# Minibinder design against a Sebaldella Crp/Fnr family transcriptional regulator

Target, a Crp/Fnr family transcriptional regulator from Sebaldella: MELLNTLKNISIFKDMNTEEIKQIILKLNYKIKKYKKDETIYFRGDKINYALINLSGELYSEMQKYNGDVIEVGIIKTHELFASAFIFGDSNTTPVDVVARTDCEILSLEKEKLLECMQENKKFLNNFLDEISNKSQFLSKRLWFNFVNKSIEDKIIDYIEQNSKDNIIHFRPSISEISRRFGVTRPSLSREISNLCSRGVLQRIGKNKYNINRREFEKI

Starting binder: RTAVLYDPLVNVRVTPRDGEATVTARAAGQPDPDGPDRFADPEIRARARELILEAIRRVAPDEPVELVEELPNALIFDVDGRRLTARLSN

Computed backbone of the complex, before any changes:
């Protein structure tokens, strides 16, 4: 009974009464595992075959930088379904570590049982599709927001990192097109490229073509 | 000051906190808590010993560390007179 009341707070069980949830959970053959604070639920590269529900406590996700230091990149709240995007599709490994910030309880749902329940219950299927769709829409909105709010210099740096070869960057197909992709005016993009030249980061070697001073570039 | 080591056989995290640390060591690949004990494999267990020791040394570089006991599901280390339990899990 207490589990069923908790499950009502979970996205994949939205708009379901206790009896509807009970019928689904009986078929899911779920398991619950407890983790202590600072225990790792997933290491980067772990294969994912379970959708997970955080029944209590808080988790965070983490990435390791090249120097071995770790950086927190996300939070998984109480009652949040997670790992759901990785049990389907072609990429079934986690790109991040998942770590308990507090003592927590995690309910696991096996992929094959989820598929069986989705096949038998249209509301559950719709709720699961909504969960995946909403997370995808949220991530798309966050990526766009972060892109729009980056400085022009940061956008140029990203462009150079993605498109340079042999310490040469060619701004293709034109400065006008790149300014449109960055969401900025052509004069403002041109000014920032010139600013990087005056700072010794870039050296013009042709039309829209620059040599990159790696020593100075790494400083920014 | 967390140390995280990734390896084809075993992944290890050591998270220090005041006066102690949390150690997680898990056989690499798909987590399978109901599966066979992968740390019964001597190669995986030997790699776990090496990686846990290295991770502890990164967290506490000035403290003597030695393995003092091996259990089926844990390795017990002495870190400058303090016991540290490294749980081994699938």
């Amino acid at each position: 009974m207490e589990l069923l009341n908790t499950l009502k707070n979970i996205s994949i069980f939205k708009d379901m009464n206790t009896e509807e949830i009970k019928q689904i959970i009986l078929k899911l053959n779920y398991k619950i595992k407890k983790y202590k604070k600072d225990e790792t639920i997933y290491f980067r590269g772990d294969k994912i075959n379970y959708a997970l529900i955080n029944l209590s406590g808080e988790l965070y996700s983490e990435m390791q930088k090249y120097n071995g230091d770790v950086i927190e990149v996300g939070i998984i709240k109480t009652h949040e379904l997670f790992a759901s995007a990785f049990i389907f599709g072609d990429s079934n490994t986690t790109p991040v570590d998942v770590v308990a910030r507090t003592d927590c309880e995690i309910l696991s749902l096996e992929k094959e049982k989820l598929l069986e329940c989705m096949q038998e219950n249209k509301k559950f299927l719709n709720n699961f599709l909504d969960e995946i769709s909403n997370k995808s829409q949220f991530l798309s909105k966050r990526l766009w927001f972060n892109f729009v709010n980056k400085s022009i210099e940061d956008k140029i740096i990203d462009y150079i990192e993605q498109n340079s070869k042999d310490n040469i960057i060619h701004f293709r197909p034109s400065i006008s097109e790149i300014s449109r992709r960055f969401g900025v005016t052509r004069p403002s993009l041109s000014r920032e490229i010139s600013n990087l030249c005056s700072r010794g980061v870039l050296q013009r070697i042709g039309k829209n073509k620059y040599n990159i001073n790696r020593r100075e570039f790494e400083k920014i | 000051r967390t140390a995280v080591l990734y390896d084809p056989l075993v992944n290890v995290r050591v998270t220090p906190r005041d006066g102690e640390a949390t150690v997680t060591a898990r056989a690499a690949g798909q987590p399978d808590p109901d599966g066979p004990d992968r740390f019964a494999d001597p190669e995986i267990r030997a790699r776990a010993r090496e990686l846990i020791l290295e991770a502890i040394r990164r967290v506490a570089p000035d403290e003597p560390v030695e393995l003092v006991e091996e259990l089926p599901n844990a390795l017990i280390f002495d870190v400058d007179g303090r016991r540290l339990t490294a749980r081994l899990s699938n």

All structures and binding changes described here are computed predictions, not measurements.

Step 1. After V4R + Y6M + R87V, the binder was predicted to bind more loosely than the parent (the best design so far, here the starting binder). In the first strand, R4 traded valine's backbone hydrogen bond to target Q64 for a salt bridge to target D97. Loop residue Y6 had packed against target F43, R44, Q64 and D97 and hydrogen-bonded to D97, whereas M6 touched only R44. Position 87 made no lasting contact either way. Losing the tyrosine may have outweighed the new charge pair, but the changes were not separated.

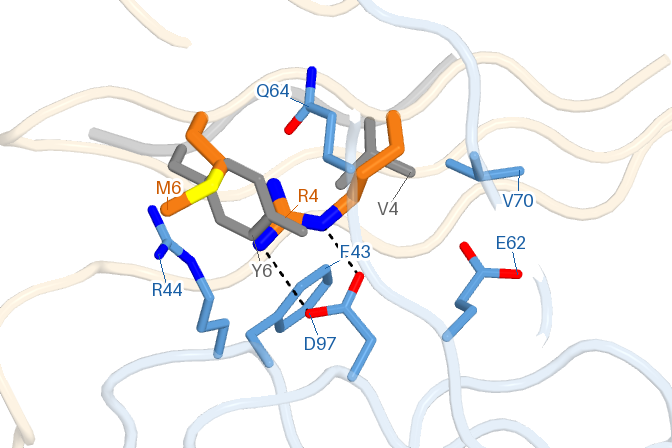
V4R and Y6M near target F43, R44, Q64 and D97, with old side chains in gray, new ones in orange and target residues in blue. Throughout, dashed lines are the polar contacts of just the one model drawn; the text goes by what most predictions agree on, which may be fewer bonds.

Step 2. For Y6L, the predicted result was a loss of binding relative to the parent. The variant could not be placed reliably on the target. Leucine is hydrophobic but has neither tyrosine's flat ring nor its hydroxyl, which suggested that hydrophobicity alone was not enough here.

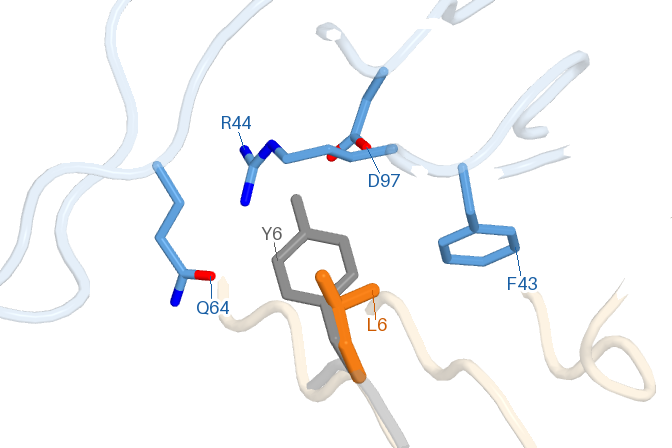
Y6L beside target F43, R44, Q64 and D97.

Step 3. The Y6G + R13L + Q30A variant was predicted to be a much weaker binder than the parent, and its position on the target was uncertain. Along with the tyrosine, it gave up the second-strand salt bridges from R13 to target E62 and D97, and the loop contact from Q30 to target K47. Any of these could have contributed.

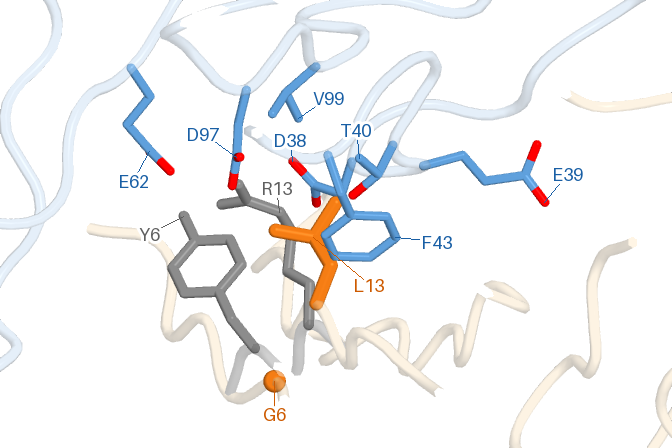
R13L and Y6G overlaid on the parent's pose, near target T40, F43, E62 and D97.

Step 4. After Q30N, the binder was expected to bind more tightly, and this variant became the parent. Glutamine had only rested against target K47. Asparagine, one methylene shorter, packed against target Y42 and D46 and hydrogen-bonded to the K47 backbone, although binder P31 lost touch with Y42. The shorter amide seemed better matched to this target loop.

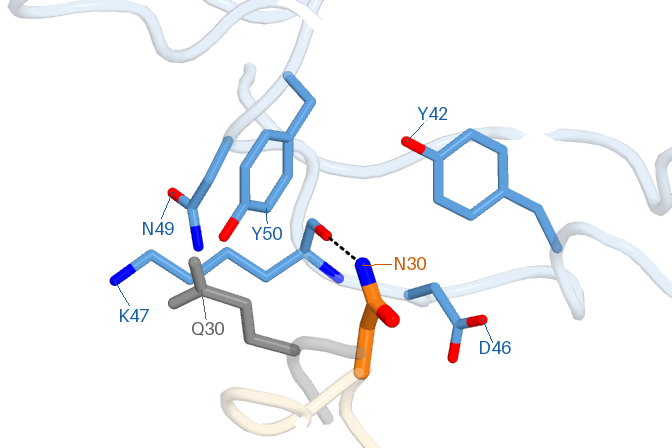
Q30N beside target Y42, D46 and K47.

Step 5. R13K gave a predicted loss against the new parent. Arginine had paired with both target E62 and D97 and lain against F43 and V99. Lysine kept E62 and F43 and hydrogen-bonded to target T40, but let go of D97 and V99. Binder T15 and T22 also came away from target D38. Keeping the charge was evidently not enough in this setting, perhaps because the lysine reached only one of the acids.

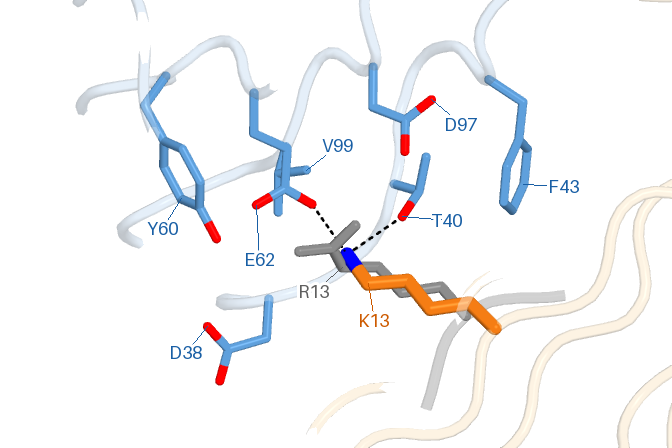
R13K among target T40, F43, E62, D97 and V99.

Step 6. Set against the parent, N11Y + R26Q + D32I was a far weaker binder in the prediction, with no dependable bound structure. In the parent, strand residues N11 and R26 both lay against target F43, and R26 hydrogen-bonded to the backbone of target T40 and I41. Loop residue D32 had no stable contact. Glutamine may have been too short for those bonds, or tyrosine too bulky beside F43.

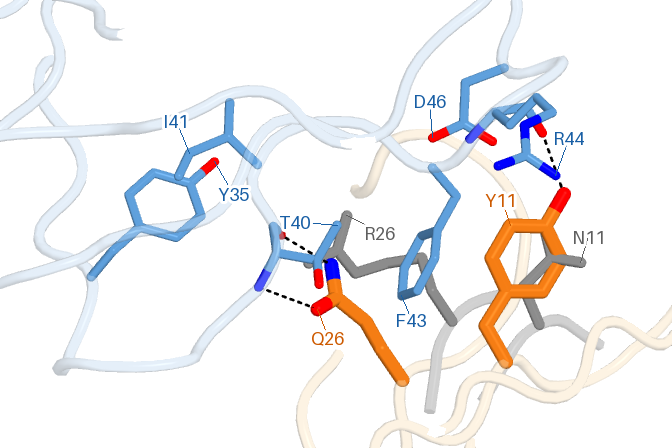
R26Q and N11Y near target T40, I41 and F43.

Step 7. After V4Y, the binder was predicted to bind much more loosely. Tyrosine kept valine's contact with target F43 and its backbone bond to Q64, reached target V70 and D97, and hydrogen-bonded to E62. However, binder R13 lost its salt bridge to D97 while gaining a hydrogen bond to target Y60, and binder Y6 no longer packed against Q64. The ring appeared to make its new contacts at its neighbors' expense.

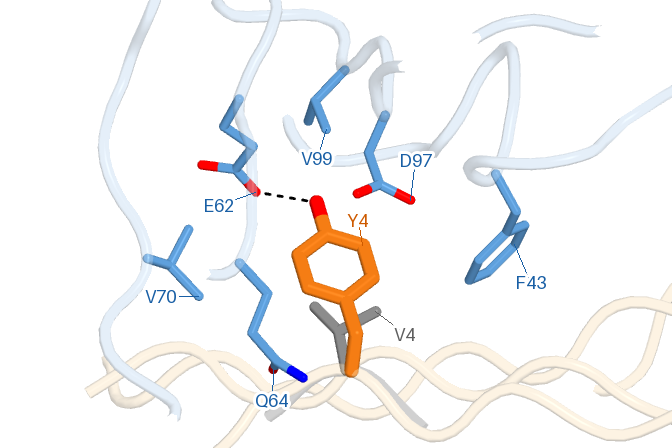
V4Y among target F43, E62, Q64, V70 and D97.

Step 8. For Y6R + R13L + R26Q, the predicted result was a large loss relative to the parent, and no trustworthy pose emerged. The changes replaced the ring at 6, the partner of the target's acids at 13 and the backbone-binding arginine at 26. All had bordered target F43, but their separate effects could not be told apart.

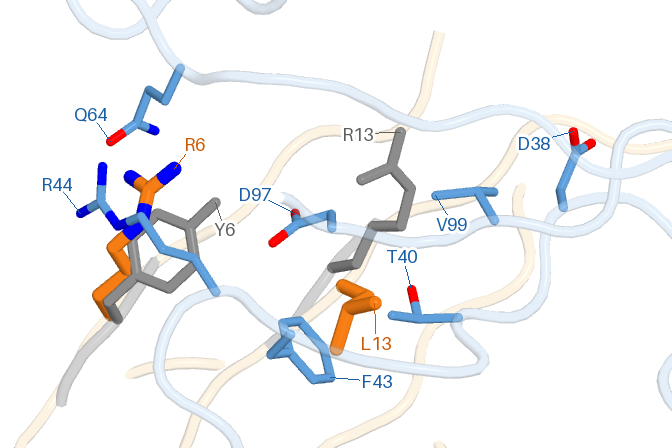
R13L and Y6R overlaid on the parent's pose, near target F43, R44 and D97.

Step 9. The Y6E + R26N + N30Q variant was expected to be a far weaker binder than the parent, and its placement was again uncertain. It put an acid where tyrosine had bonded to target D97, shortened the side chain that reached the backbone of target T40 and I41, and undid step 4. Each was a plausible cost.

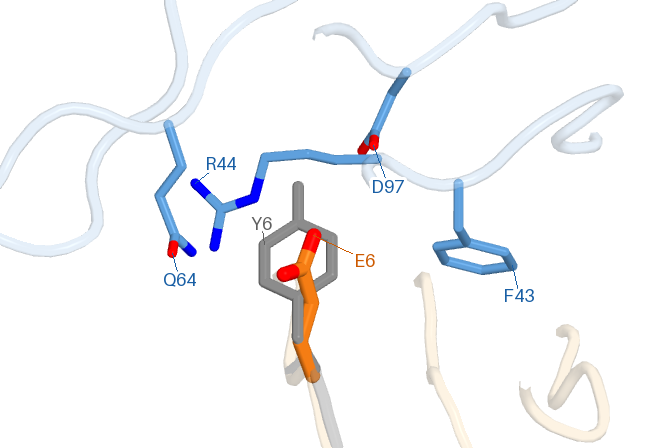
Y6E overlaid on the parent's pose, beside target F43, R44, Q64 and D97.

Step 10. After N30F, the binder was expected to bind less tightly. Phenylalanine lay against target K47 and Y50, giving up asparagine's packing with Y42 and D46 and its bond to the K47 backbone. Like step 4, this pointed to the value of a short polar side chain here.

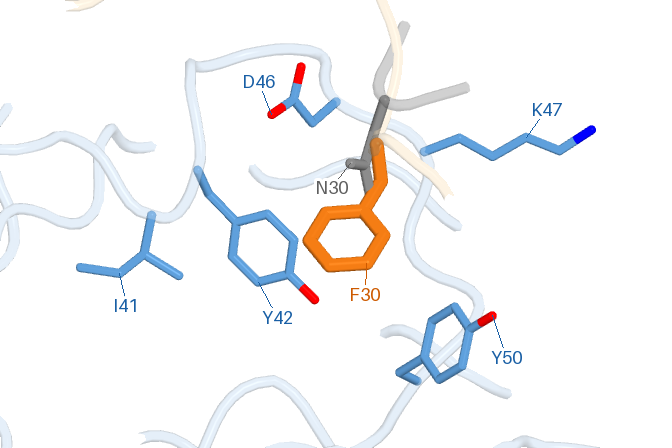
N30F near target Y42, D46, K47 and Y50.

Step 11. E66D gave predicted binding about level with the parent and was not carried forward. Neither acid made a lasting target contact from this position in the fourth strand, consistent with the lack of effect.

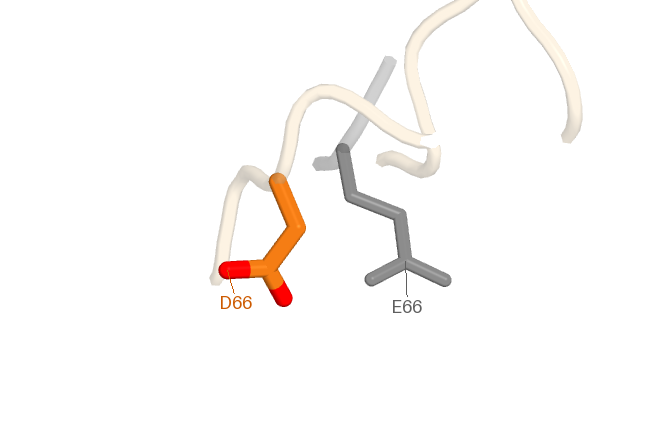
E66D, with no target residue close enough to be drawn.

Step 12. Compared with the parent, Y6F was modelled as a weaker binder. The ring still packed against target F43 and R44, but the contacts with Q64 and D97 disappeared, including the hydrogen bond. Binder V4 also lost its backbone bond to Q64. Since only the hydroxyl had been removed, that group probably helped hold this part of the binder against the target's strands.

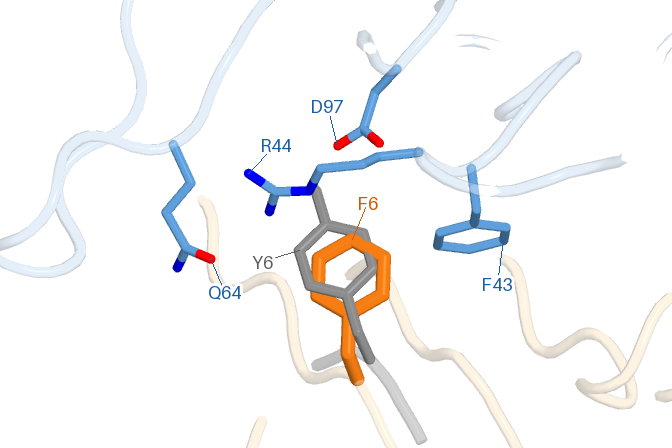
Y6F beside target F43, R44, Q64 and D97.

Step 13. After V4K, the binder was predicted to bind more loosely. Lysine formed salt bridges with target E62 and D97 and touched Q64, replacing valine's F43 contact and backbone bond to Q64. As in step 7, binder R13 lost D97 and binder Y6 lost Q64. The lysine seemed to compete for acids that R13 already served.

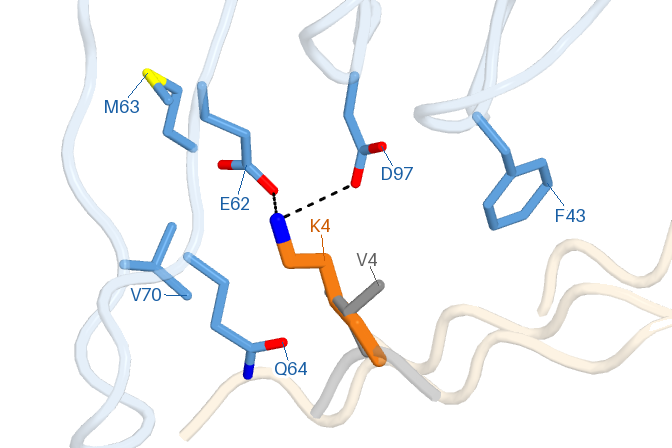
V4K among target F43, E62, Q64 and D97.

Step 14. For Y6E alone, the predicted result was a large loss relative to the parent, with no reliable bound arrangement. Glutamate removed the ring and may have been repelled by target D97, despite the positive target R44 nearby. This change was therefore enough for a loss like that in step 9.

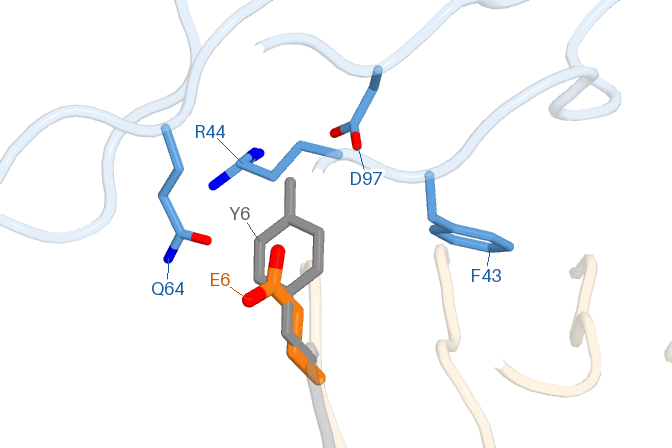
Y6E beside target F43, R44, Q64 and D97.

Step 15. The G29Y variant was predicted to be a weaker binder than the parent. The loop glycine had only grazed target D46 and K47. Tyrosine packed against target G45, but binder N30 lost its D46 contact and its bond to the K47 backbone. The added bulk probably kept the two loops from meeting closely.

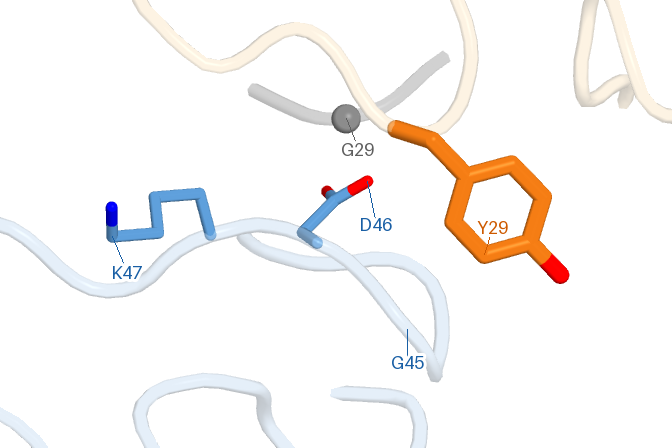
G29Y near target G45, D46 and K47.

Step 16. After Y6R + N11F + G29D, the binder was expected to bind far more loosely. R6 formed a salt bridge to target D97, but lost tyrosine's packing and sat near the like-charged target R44. F11 touched target F43 as asparagine had, and D29 held no contact. Binder R13 lost D97, while binder R26 gained a salt bridge to target D46 and lost its bond to the T40 backbone. Charge repulsion and competition for D97 may have contributed, though no change was isolated.

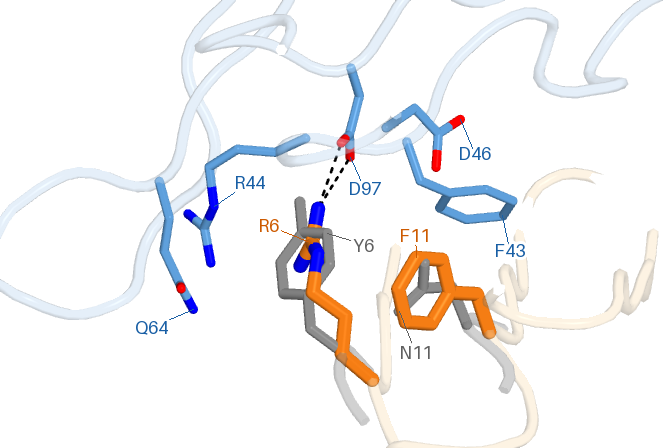
Y6R and N11F near target F43, R44 and D97.

Step 17. R13K + T15V + I44A gave a predicted gain in binding and became the parent. Unlike in step 5, K13 kept the salt bridges to both target E62 and D97 and the packing with F43 and V99, and it also packed against D97. V15 touched target D38 as threonine had, and helix position 44 made no lasting contact before or after. Binder T2 newly met target V70, and binder V4 packed against Q64. Since R13K alone had been unfavorable, one or both companion changes presumably altered how the binder sat, but neither could be credited individually.

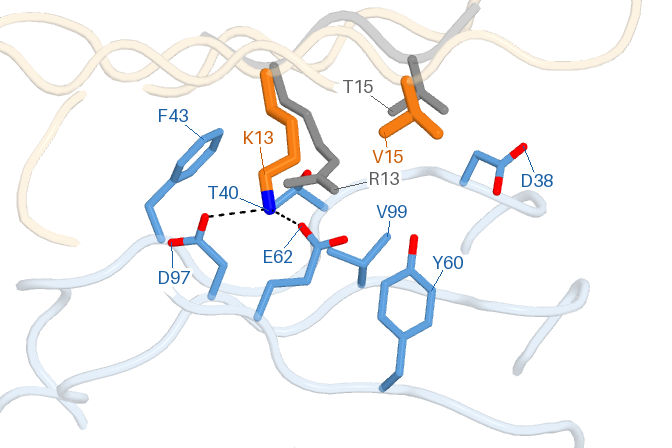
R13K and T15V near target D38, F43, E62, D97 and V99.

Step 18. Set against that parent, P16L was a much weaker binder in the prediction. Neither residue held a target contact from this second-strand position, yet the packing gained by T2, V4 and K13 in step 17 vanished, and K13 picked up a hydrogen bond to target T40. Proline may have constrained the strand's shape, but direct contacts did not explain the size of the loss.

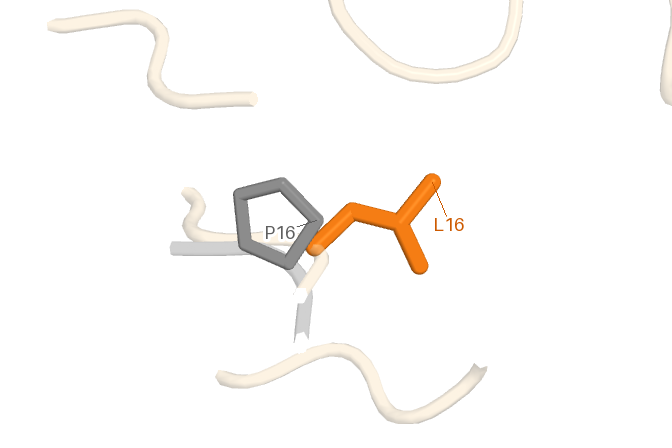
P16L with the old binder overlaid on the new pose and no target residue close enough to be drawn.

The best design overall came from step 17 and carried R13K + T15V + Q30N + I44A. It had a confidently modelled interface and was predicted to bind far better than the starting binder.

Final binder: RTAVLYDPLVNVKVVPRDGEATVTARAAGNPDPDGPDRFADPEARARARELILEAIRRVAPDEPVELVEELPNALIFDVDGRRLTARLSN

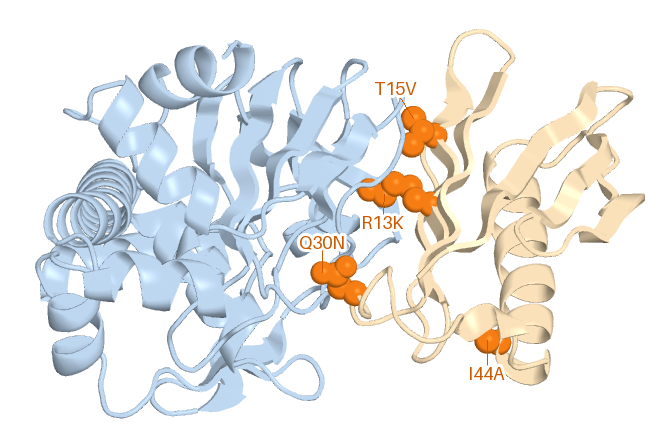
The whole final complex, with the target in pale blue, the binder in pale orange and side chains that differ from the start as orange spheres.

The predictions favored a binder that surrounded target F43 while satisfying the neighboring acids E62 and D97. Position 6 did best as tyrosine, with its ring against F43 and R44 and its hydroxyl bonded to D97. Position 13 suited a positive side chain reaching both acids, with lysine favored only alongside T15V + I44A. Position 4 suited a small valine that left room for both neighbors.

Along the target's loop, the favored design used binder T24 and R26 to bond to the backbone around T40 and I41, although neither was varied alone. Glycine at 29 and asparagine at 30 fitted best against target D46 and K47, and the second strand did better with proline at 16 than with leucine. The predictions argued against replacing Y6, placing large or positive side chains at 4, and putting aromatic rings at 29 or 30. New contacts generally did not pay when they displaced these existing ones.